# Antibody Fv designs against the phosphocarrier protein HPr

Target, HPr from Eubacteriales: MRQFDYVIKDPEGLHARPAGLLVQCAKECTSKISISTSQASADAKKLFKVMGLGVASGEKFTVTVEGKDEAVDSDKIRAFLEANL

Starting Fv: VH: QVQLQESGPGLVKPSETLSLTCTVSGGSNGLTYDSWIRQPPGKGLEWIGYIDRTGNTYYNPSLKSRVTISVDTAKNQFSLNLNSVTAADTAVYYCARRPYYILDDDDPVRLTVVWGQGTPVTVSS VL: DIVMTQSPLSLPVTPGEPASMSCRSSQSLLALDDIYMLDWYLQKPGQSPQLLIYLASNRASGVSDRFSGSGSGTNFTLKISRVEAEDVGVYYCMQSLFLPITFGPGTKVDIK

Predicted complex (target, then binder):
């Protein structure tokens, strides 16, 4: 299991466009990926669940990655977030 | 059954602040986007902004320096303040509530968006 | 900002006949897979807007199956299989993929 925190910088937070980008990245991975806040958790491969977290710009969330490819997938998600969101 | 009603003054003087309140009755929980939209006479719809379930606000950049949307959860209300109004701000103002999408392919639950009836606001001396 | 355009701007109709109108966006409205963040609203004379279609093709609660939405990318269509007098009004498309949310200019449907 790999886990890391991220502070989203996109001015829309995890709204429709940014959520779609993150979910698409997560769906390219074989690992089980979840996104958590202090109040809720969502499967990172489910668009409307991720949107429903209500993550605002500048807000922290936790990514959890679990599976045989978790090291590669964790690095992919972190790099994607840092480059795009 | 959710209902929305706009309230506030129908006439505002130039340079003053327009203040409107949307009262929500019969409503669901806090899993919604609560929005303000306006329509100048004889024209189309313009999105002003919304407030999400966590209290974060998002505004149309064309109005961002003048607009504030807020919520009063105790009164089940959300409000619009638009500063420094001009004649260009004359419009019918609508509030609307959109639930978050919760789609289940095995359960054909259909979404709706609830709008208030609209309140006309005139900016005039 | 995402520019939404609609065609035609005026659509005279005859009750009982089909009607069709289009909406185009300046960028793709694809959020994920085949999910397009494009909604259709009807504003009947003297009323507030009402949701007809969400996510390009889903009918909202209480909306007649005479209405259907289709399209992808930047091109979307609303169809009415058999026009009724109560369908008179202005039809707006709205995109919600990008902020700010933007509406098309509307297609005004009137009885001939």

The site centres on two helical stretches of the target, one bearing A16, R17, G20, V23, Q24 and K27, the other L47, F48, K49, M51 and G52. Loop residues, including E12, H15, K46, G54 and A56, border them. The Fv's light chain covers much of the helical surface, while heavy-chain CDR-H2 meets target H15 and the stretch from G52 to A56.

Numbering is sequential along each chain, without an antibody numbering scheme. All structures and binding effects here are computed predictions, and none is a measurement.

## 1. Heavy-chain R53H

Status of R53H: predicted affinity improves over the starting design. In CDR-H2, arginine hydrogen-bonds to the backbone of target G52. Histidine keeps that bond and also packs against G52, probably because a compact ring can lie close to a residue with no side chain. R53H is carried forward in the running best.

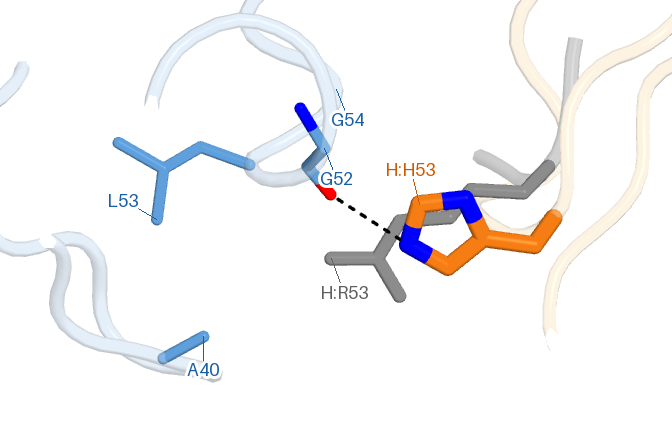
Heavy-chain R53H near target G52, L53 and G54, with the old side chain gray, the new one orange and target residues blue. Only one of the repeated predictions is pictured each time, with dashes for its possible hydrogen bonds; some don't hold up in repeat predictions, and the text doesn't count them.

## 2. Light-chain L32V

Carrying L32V, the binder is predicted to bind better than the running best. This CDR-L1 leucine rests on target V23, Q24, K27 and L47. Valine gives up K27, keeps the others and reaches G20, suggesting that a shorter hydrophobic group nestles closer to the helix. The mutation is kept.

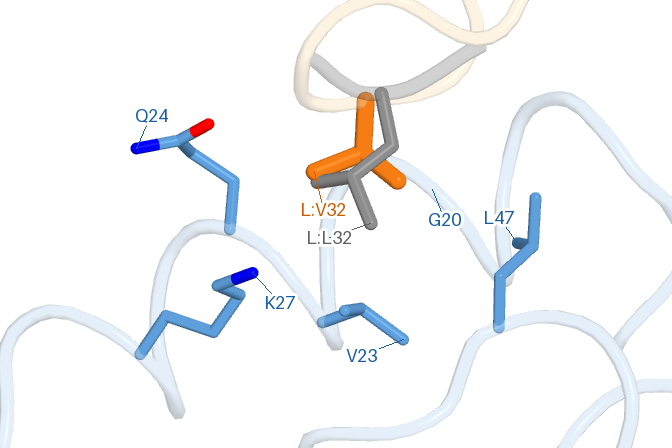
Light-chain L32V with target G20, V23, Q24, K27 and L47.

## 3. Heavy-chain Y101I and light-chain D33Q

Provided Y101I and D33Q are present, the binder's hold on the target is expected to loosen. In CDR-H3, tyrosine lies against target F48, which isoleucine only grazes. In CDR-L1, aspartate's salt bridge to target K27 becomes a neutral hydrogen bond, although light-chain V32 picks up contact with K27. Losing either the aromatic packing or the charge pair could be responsible, and neither mutation is kept.

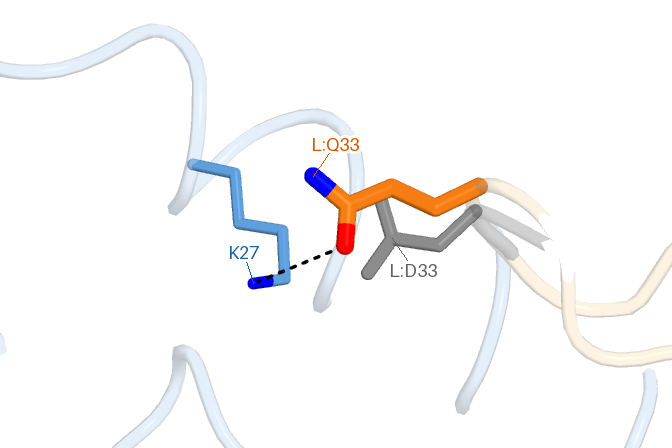
Light-chain D33Q beside target K27.

## 4. Light-chain L55F and L97D

As a result of L55F and L97D, much predicted affinity is lost. In the running best, L55 in CDR-L2 touches target F48, while L97 in CDR-L3 packs on target A16 and R17 and shares a backbone hydrogen bond with R17. The variant cannot be placed reliably, so its contacts are unknown. The ring might crowd F48, or the carboxylate might be poorly solvated against A16. Both mutations are dropped.

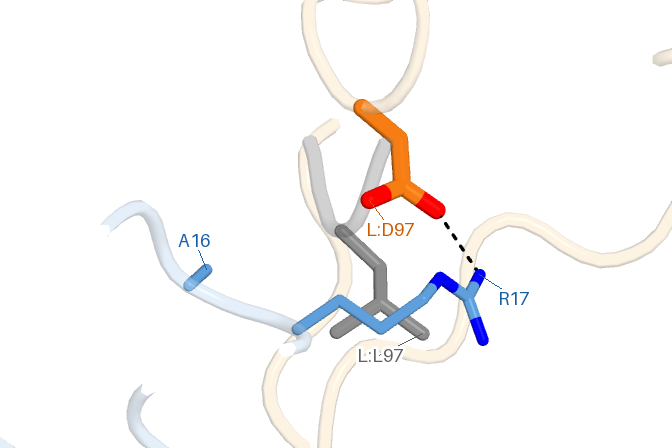
Light-chain L97D with target A16 and R17.

## 5. Light-chain I35M

Given I35M, binding is expected to be diminished. Both side chains at this CDR-L1 position pack against target L47 and F48, so the contacts do not explain the difference. Flexible methionine may pay more to settle into place than isoleucine, which stays.

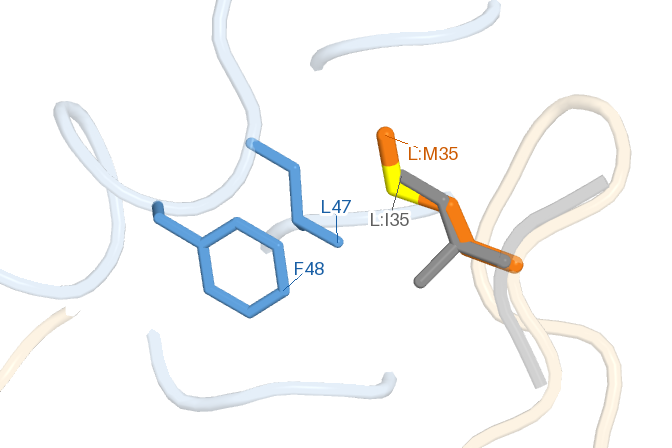
Light-chain I35M against target L47 and F48.

## 6. Light-chain A31M and I35V

If A31M and I35V are introduced, the predicted verdict is severe impairment. A31 in CDR-L1 only brushes the target, whereas methionine presses on target A16, G20, L47 and M51. Valine loses isoleucine's hold on target L47 and F48.

Elsewhere, heavy-chain Y50 and T54 lose their hydrogen bonds to target H15 and G54, and light-chain M37 leaves target A16. This suggests a shift of the whole interface, which cannot be assigned to either mutation alone. The pair is discarded.

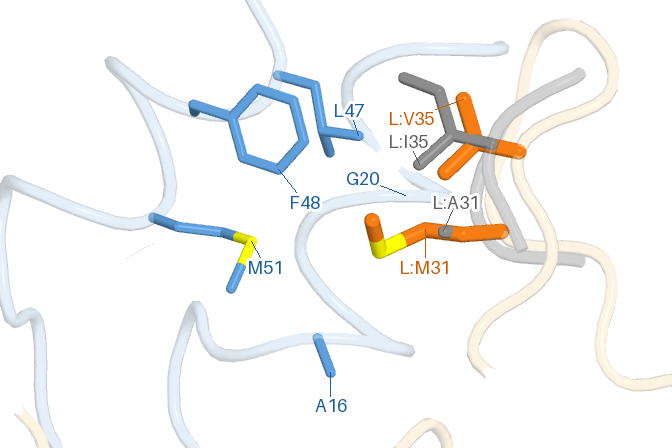
Light-chain A31M and I35V among target A16, G20, L47, F48 and M51.

## 7. Light-chain L97A

Status of L97A: predicted affinity falls far below the running best. Alanine loses leucine's packing on target A16 and R17, along with the backbone hydrogen bond to R17. Light-chain L30 gains a backbone bond to R17, apparently too little to compensate. A large side chain may be needed to seat CDR-L3, and leucine remains.

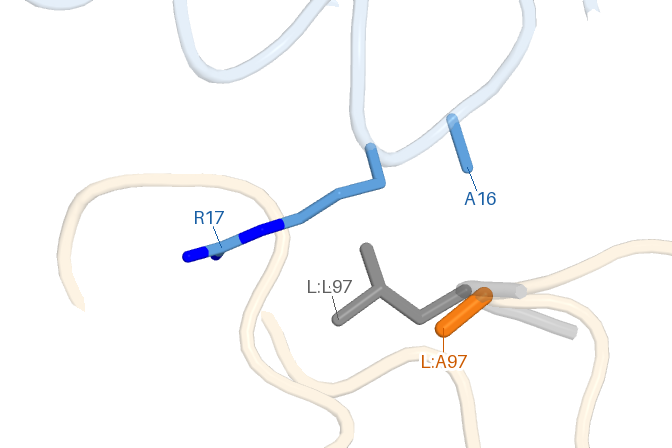
Light-chain L97A next to target A16 and R17.

## 8. Light-chain V32D

Carrying V32D, the binder is modelled to bind far worse than the running best. Aspartate forms a salt bridge with target K27 and still touches L47, but gives up valine's packing on G20, V23 and Q24. The charge pair probably cannot repay the lost packing and the cost of putting a carboxylate on a largely nonpolar patch. Valine stays.

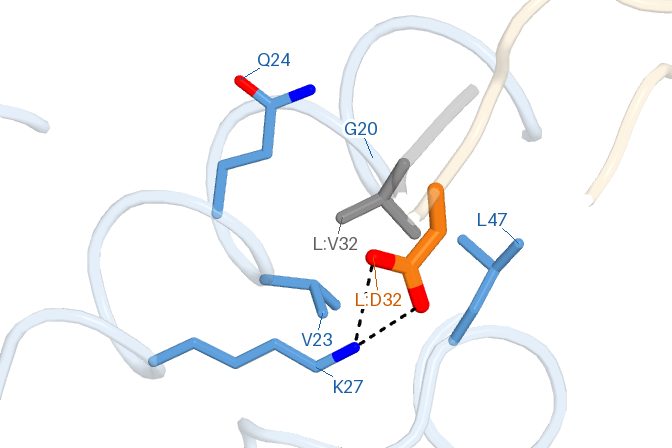
Light-chain V32D with target G20, V23, Q24, K27 and L47.

## 9. Heavy-chain V109P

Provided V109P is present, the binder's predicted hold stays about the same. Neither residue at this CDR-H3 position makes lasting contact with the target, and any stiffening from proline brings no evident benefit. It is not adopted.

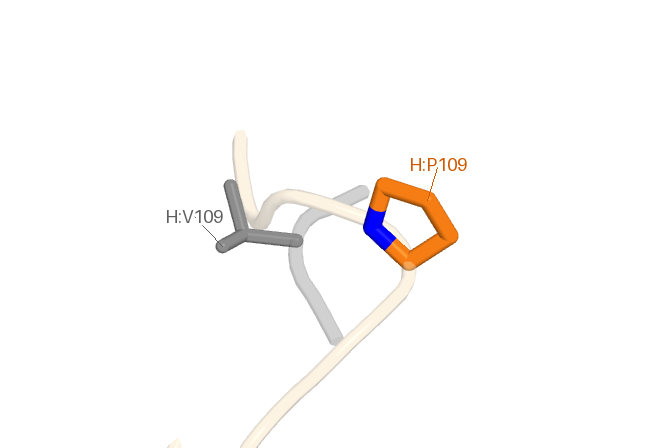
Heavy-chain V109P, with no target residue near enough to draw.

## 10. Heavy-chain Y101V and light-chain V32H

As a result of Y101V and V32H, predicted affinity drops sharply. Heavy-chain valine lacks tyrosine's contact with target F48 and just skims K49. Light-chain histidine keeps target V23, Q24 and L47 but loses G20.

Light-chain I35 also leaves target L47 and F48, and heavy-chain T54 loses its bond to target G54, though heavy-chain D104 gains contact with target K46. Reduced cover of the hydrophobic patch is a plausible cause, with each mutation's share unknown. Neither is kept.

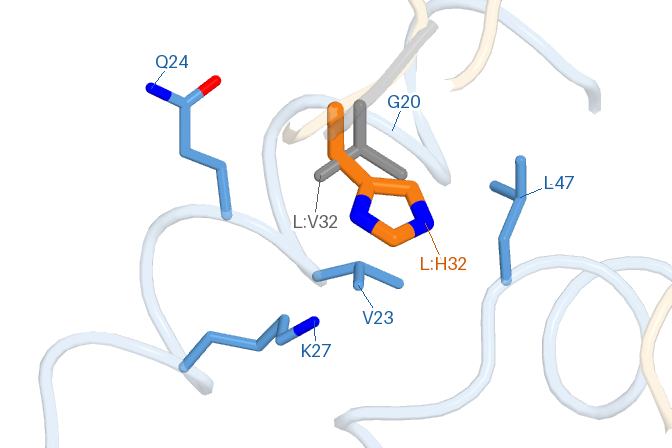
Light-chain V32H with target G20, V23, Q24, K27 and L47.

## 11. Heavy-chain D104Y

Given D104Y, binding is expected to be essentially unaltered. In CDR-H3, aspartate only brushes target K49, and tyrosine only brushes target F48. The position seems too peripheral for either charge or ring to matter much, and D104 is retained.

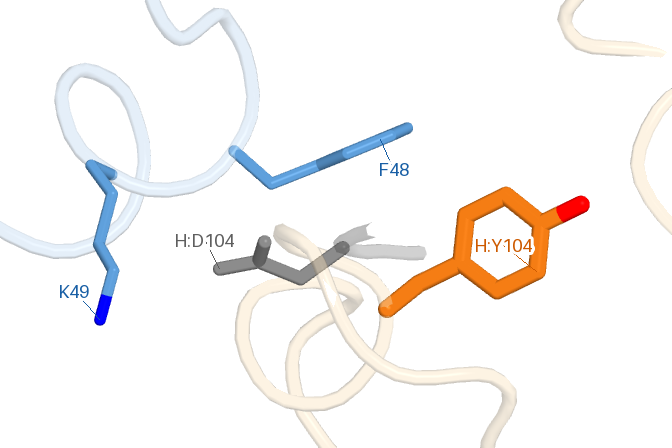
Heavy-chain D104Y near target F48 and K49.

## 12. Light-chain I35L

If I35L is introduced, the predicted verdict is impairment. Leucine has isoleucine's volume but branches farther from the backbone, and it hardly reaches target L47 and F48. Together with I35M, this suggests that shape matters here beyond hydrophobicity. Isoleucine stays.

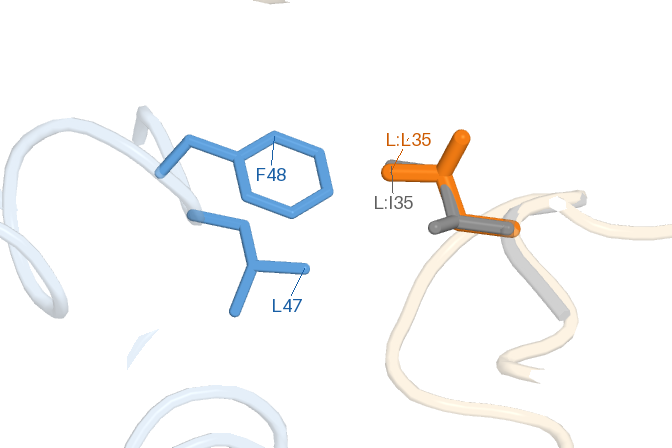
Light-chain I35L beside target L47 and F48.

## 13. Light-chain A31W

Status of A31W: predicted affinity is greatly diminished versus the running best. Where alanine makes only glancing contact, tryptophan hydrogen-bonds to the backbone of target A16 and packs on A16, G20, L47, F48 and M51. Heavy-chain Y33, Y101 and D105 gain contacts too.

However, light-chain V32 loses target V23, light-chain I35 loses target L47, and heavy-chain T54 loses its bond to target G54. The bulky ring seems to gain its contacts by displacing better-fitting ones, and it is dropped.

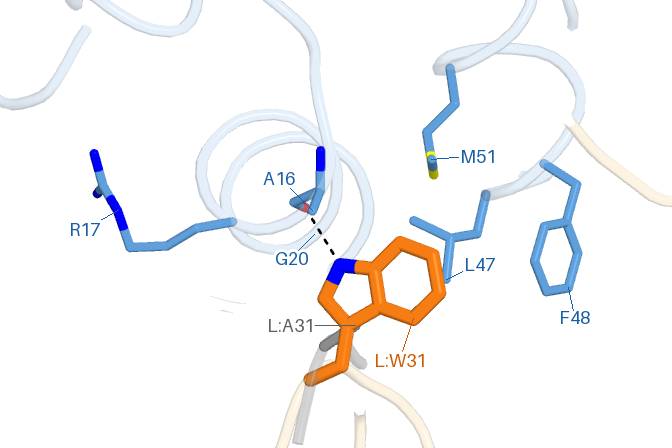
Light-chain A31W among target A16, R17, G20, L47, F48 and M51.

## 14. Light-chain A31G

Carrying A31G, the binder is predicted to bind far worse than the running best. No dependable pose emerges, so contacts cannot explain the loss. Alanine's methyl may fill a small gap near target A16 and L47, or glycine may make CDR-L1 too flexible. Alanine is retained.

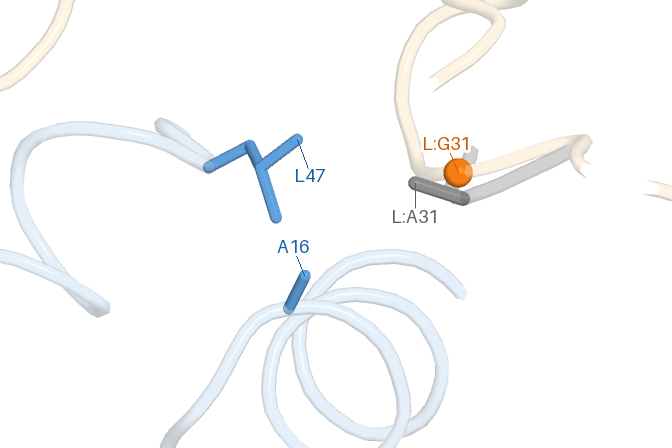
Light-chain A31G, laid onto the earlier design's pose, near target A16 and L47.

## 15. Heavy-chain L31G and light-chain M37F

Provided L31G and M37F are present, the binder's hold is expected to tighten. In CDR-H1, leucine only grazes target G52, and glycine makes no lasting contact. In CDR-L1, methionine packs on target A16 alone, while phenylalanine spans A16, L47, F48 and M51. Heavy-chain Y100 loses contact with M51.

The ring plausibly fills a hydrophobic hollow between the helices, but neither mutation is tested alone, so the gain belongs to the pair. Both are carried forward.

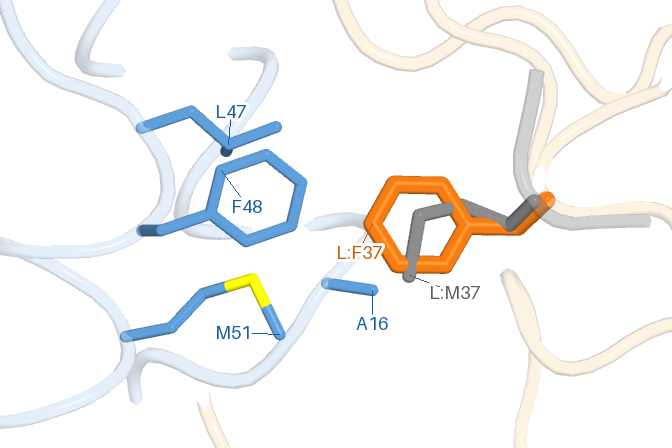
Light-chain M37F with target A16, L47, F48 and M51.

## 16. Heavy-chain G30P

As a result of G30P, predicted affinity is neither appreciably gained nor lost. This CDR-H1 position has no persistent target contact with either residue, and the loop appears to tolerate proline. Glycine stays.

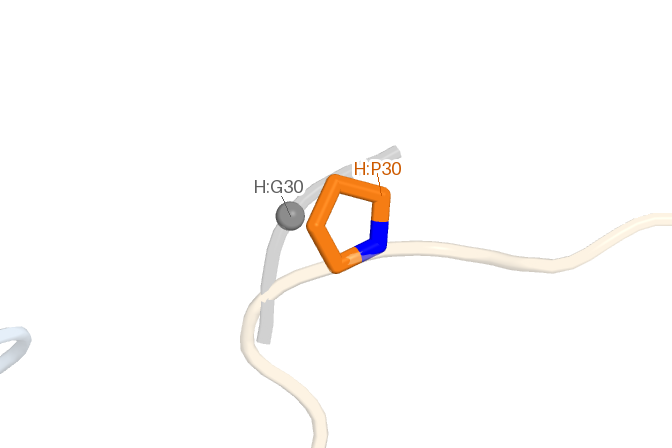
Heavy-chain G30P, with no target residue close enough to show.

## 17. Light-chain L97F

Given L97F, binding is expected to be about unaltered. Phenylalanine reproduces leucine's packing on target A16 and R17 and the backbone bond to R17. Heavy-chain T54 loses packing on target G54, and light-chain V32 on target G20. Either large hydrophobic residue seems to serve, and leucine is kept.

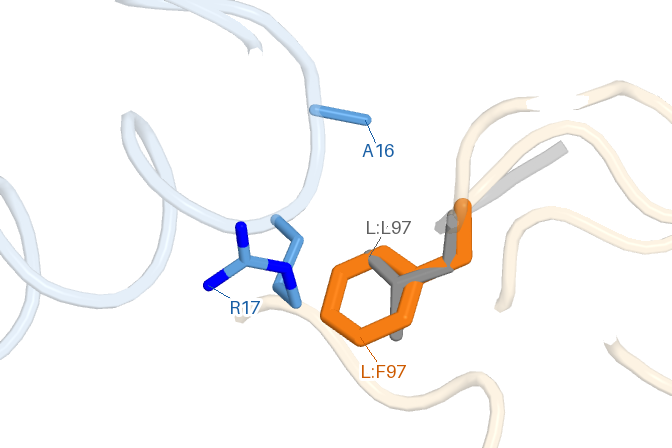
Light-chain L97F against target A16 and R17.

## The resulting Fv

The best overall is design 15: VH: QVQLQESGPGLVKPSETLSLTCTVSGGSNGGTYDSWIRQPPGKGLEWIGYIDHTGNTYYNPSLKSRVTISVDTAKNQFSLNLNSVTAADTAVYYCARRPYYILDDDDPVRLTVVWGQGTPVTVSS VL: DIVMTQSPLSLPVTPGEPASMSCRSSQSLLAVDDIYFLDWYLQKPGQSPQLLIYLASNRASGVSDRFSGSGSGTNFTLKISRVEAEDVGVYYCMQSLFLPITFGPGTKVDIK

It carries heavy-chain L31G and R53H and light-chain L32V and M37F. It is predicted to bind far better than the start, with a confidently modelled interface.

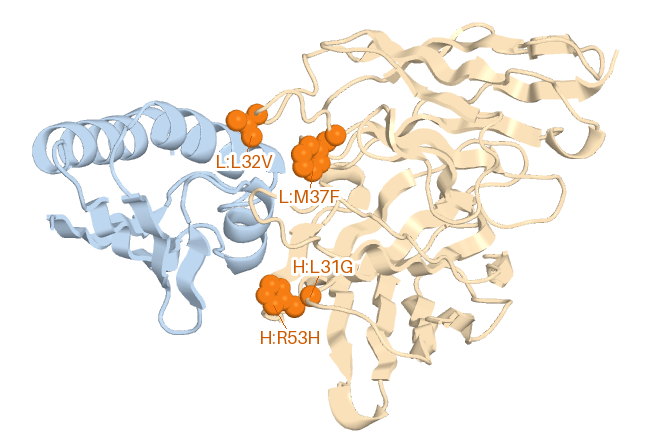
The final complex, with the target pale blue, the binder pale orange and side chains that differ from the start as orange spheres.

## What HPr wants from a binder

The predictions favor closely fitted hydrophobic cover of target A16, G20, V23, L47, F48 and M51. On the light chain, that means alanine at 31, valine at 32, isoleucine at 35 and leucine or phenylalanine at 97. Phenylalanine at 37 is favored in company with heavy-chain L31G.

Polar contacts frame this core in the final model. Heavy-chain H53 is preferred over arginine against target G52, heavy-chain Y50 bonds to target H15, and heavy-chain T54 and N56 bond to the target G54 backbone. Light-chain D33 and heavy-chain D105 pair with target K27 and K46, respectively.

The predictions disfavor tryptophan or glycine at light-chain 31, aspartate at 32, methionine or leucine at 35, and alanine at 97. Replacing heavy-chain Y101 is tested only in pairs, both unfavorable. The peripheral mutations at heavy-chain 30, 104 and 109 change little, and new contacts tend not to pay when they disturb the fit of the core.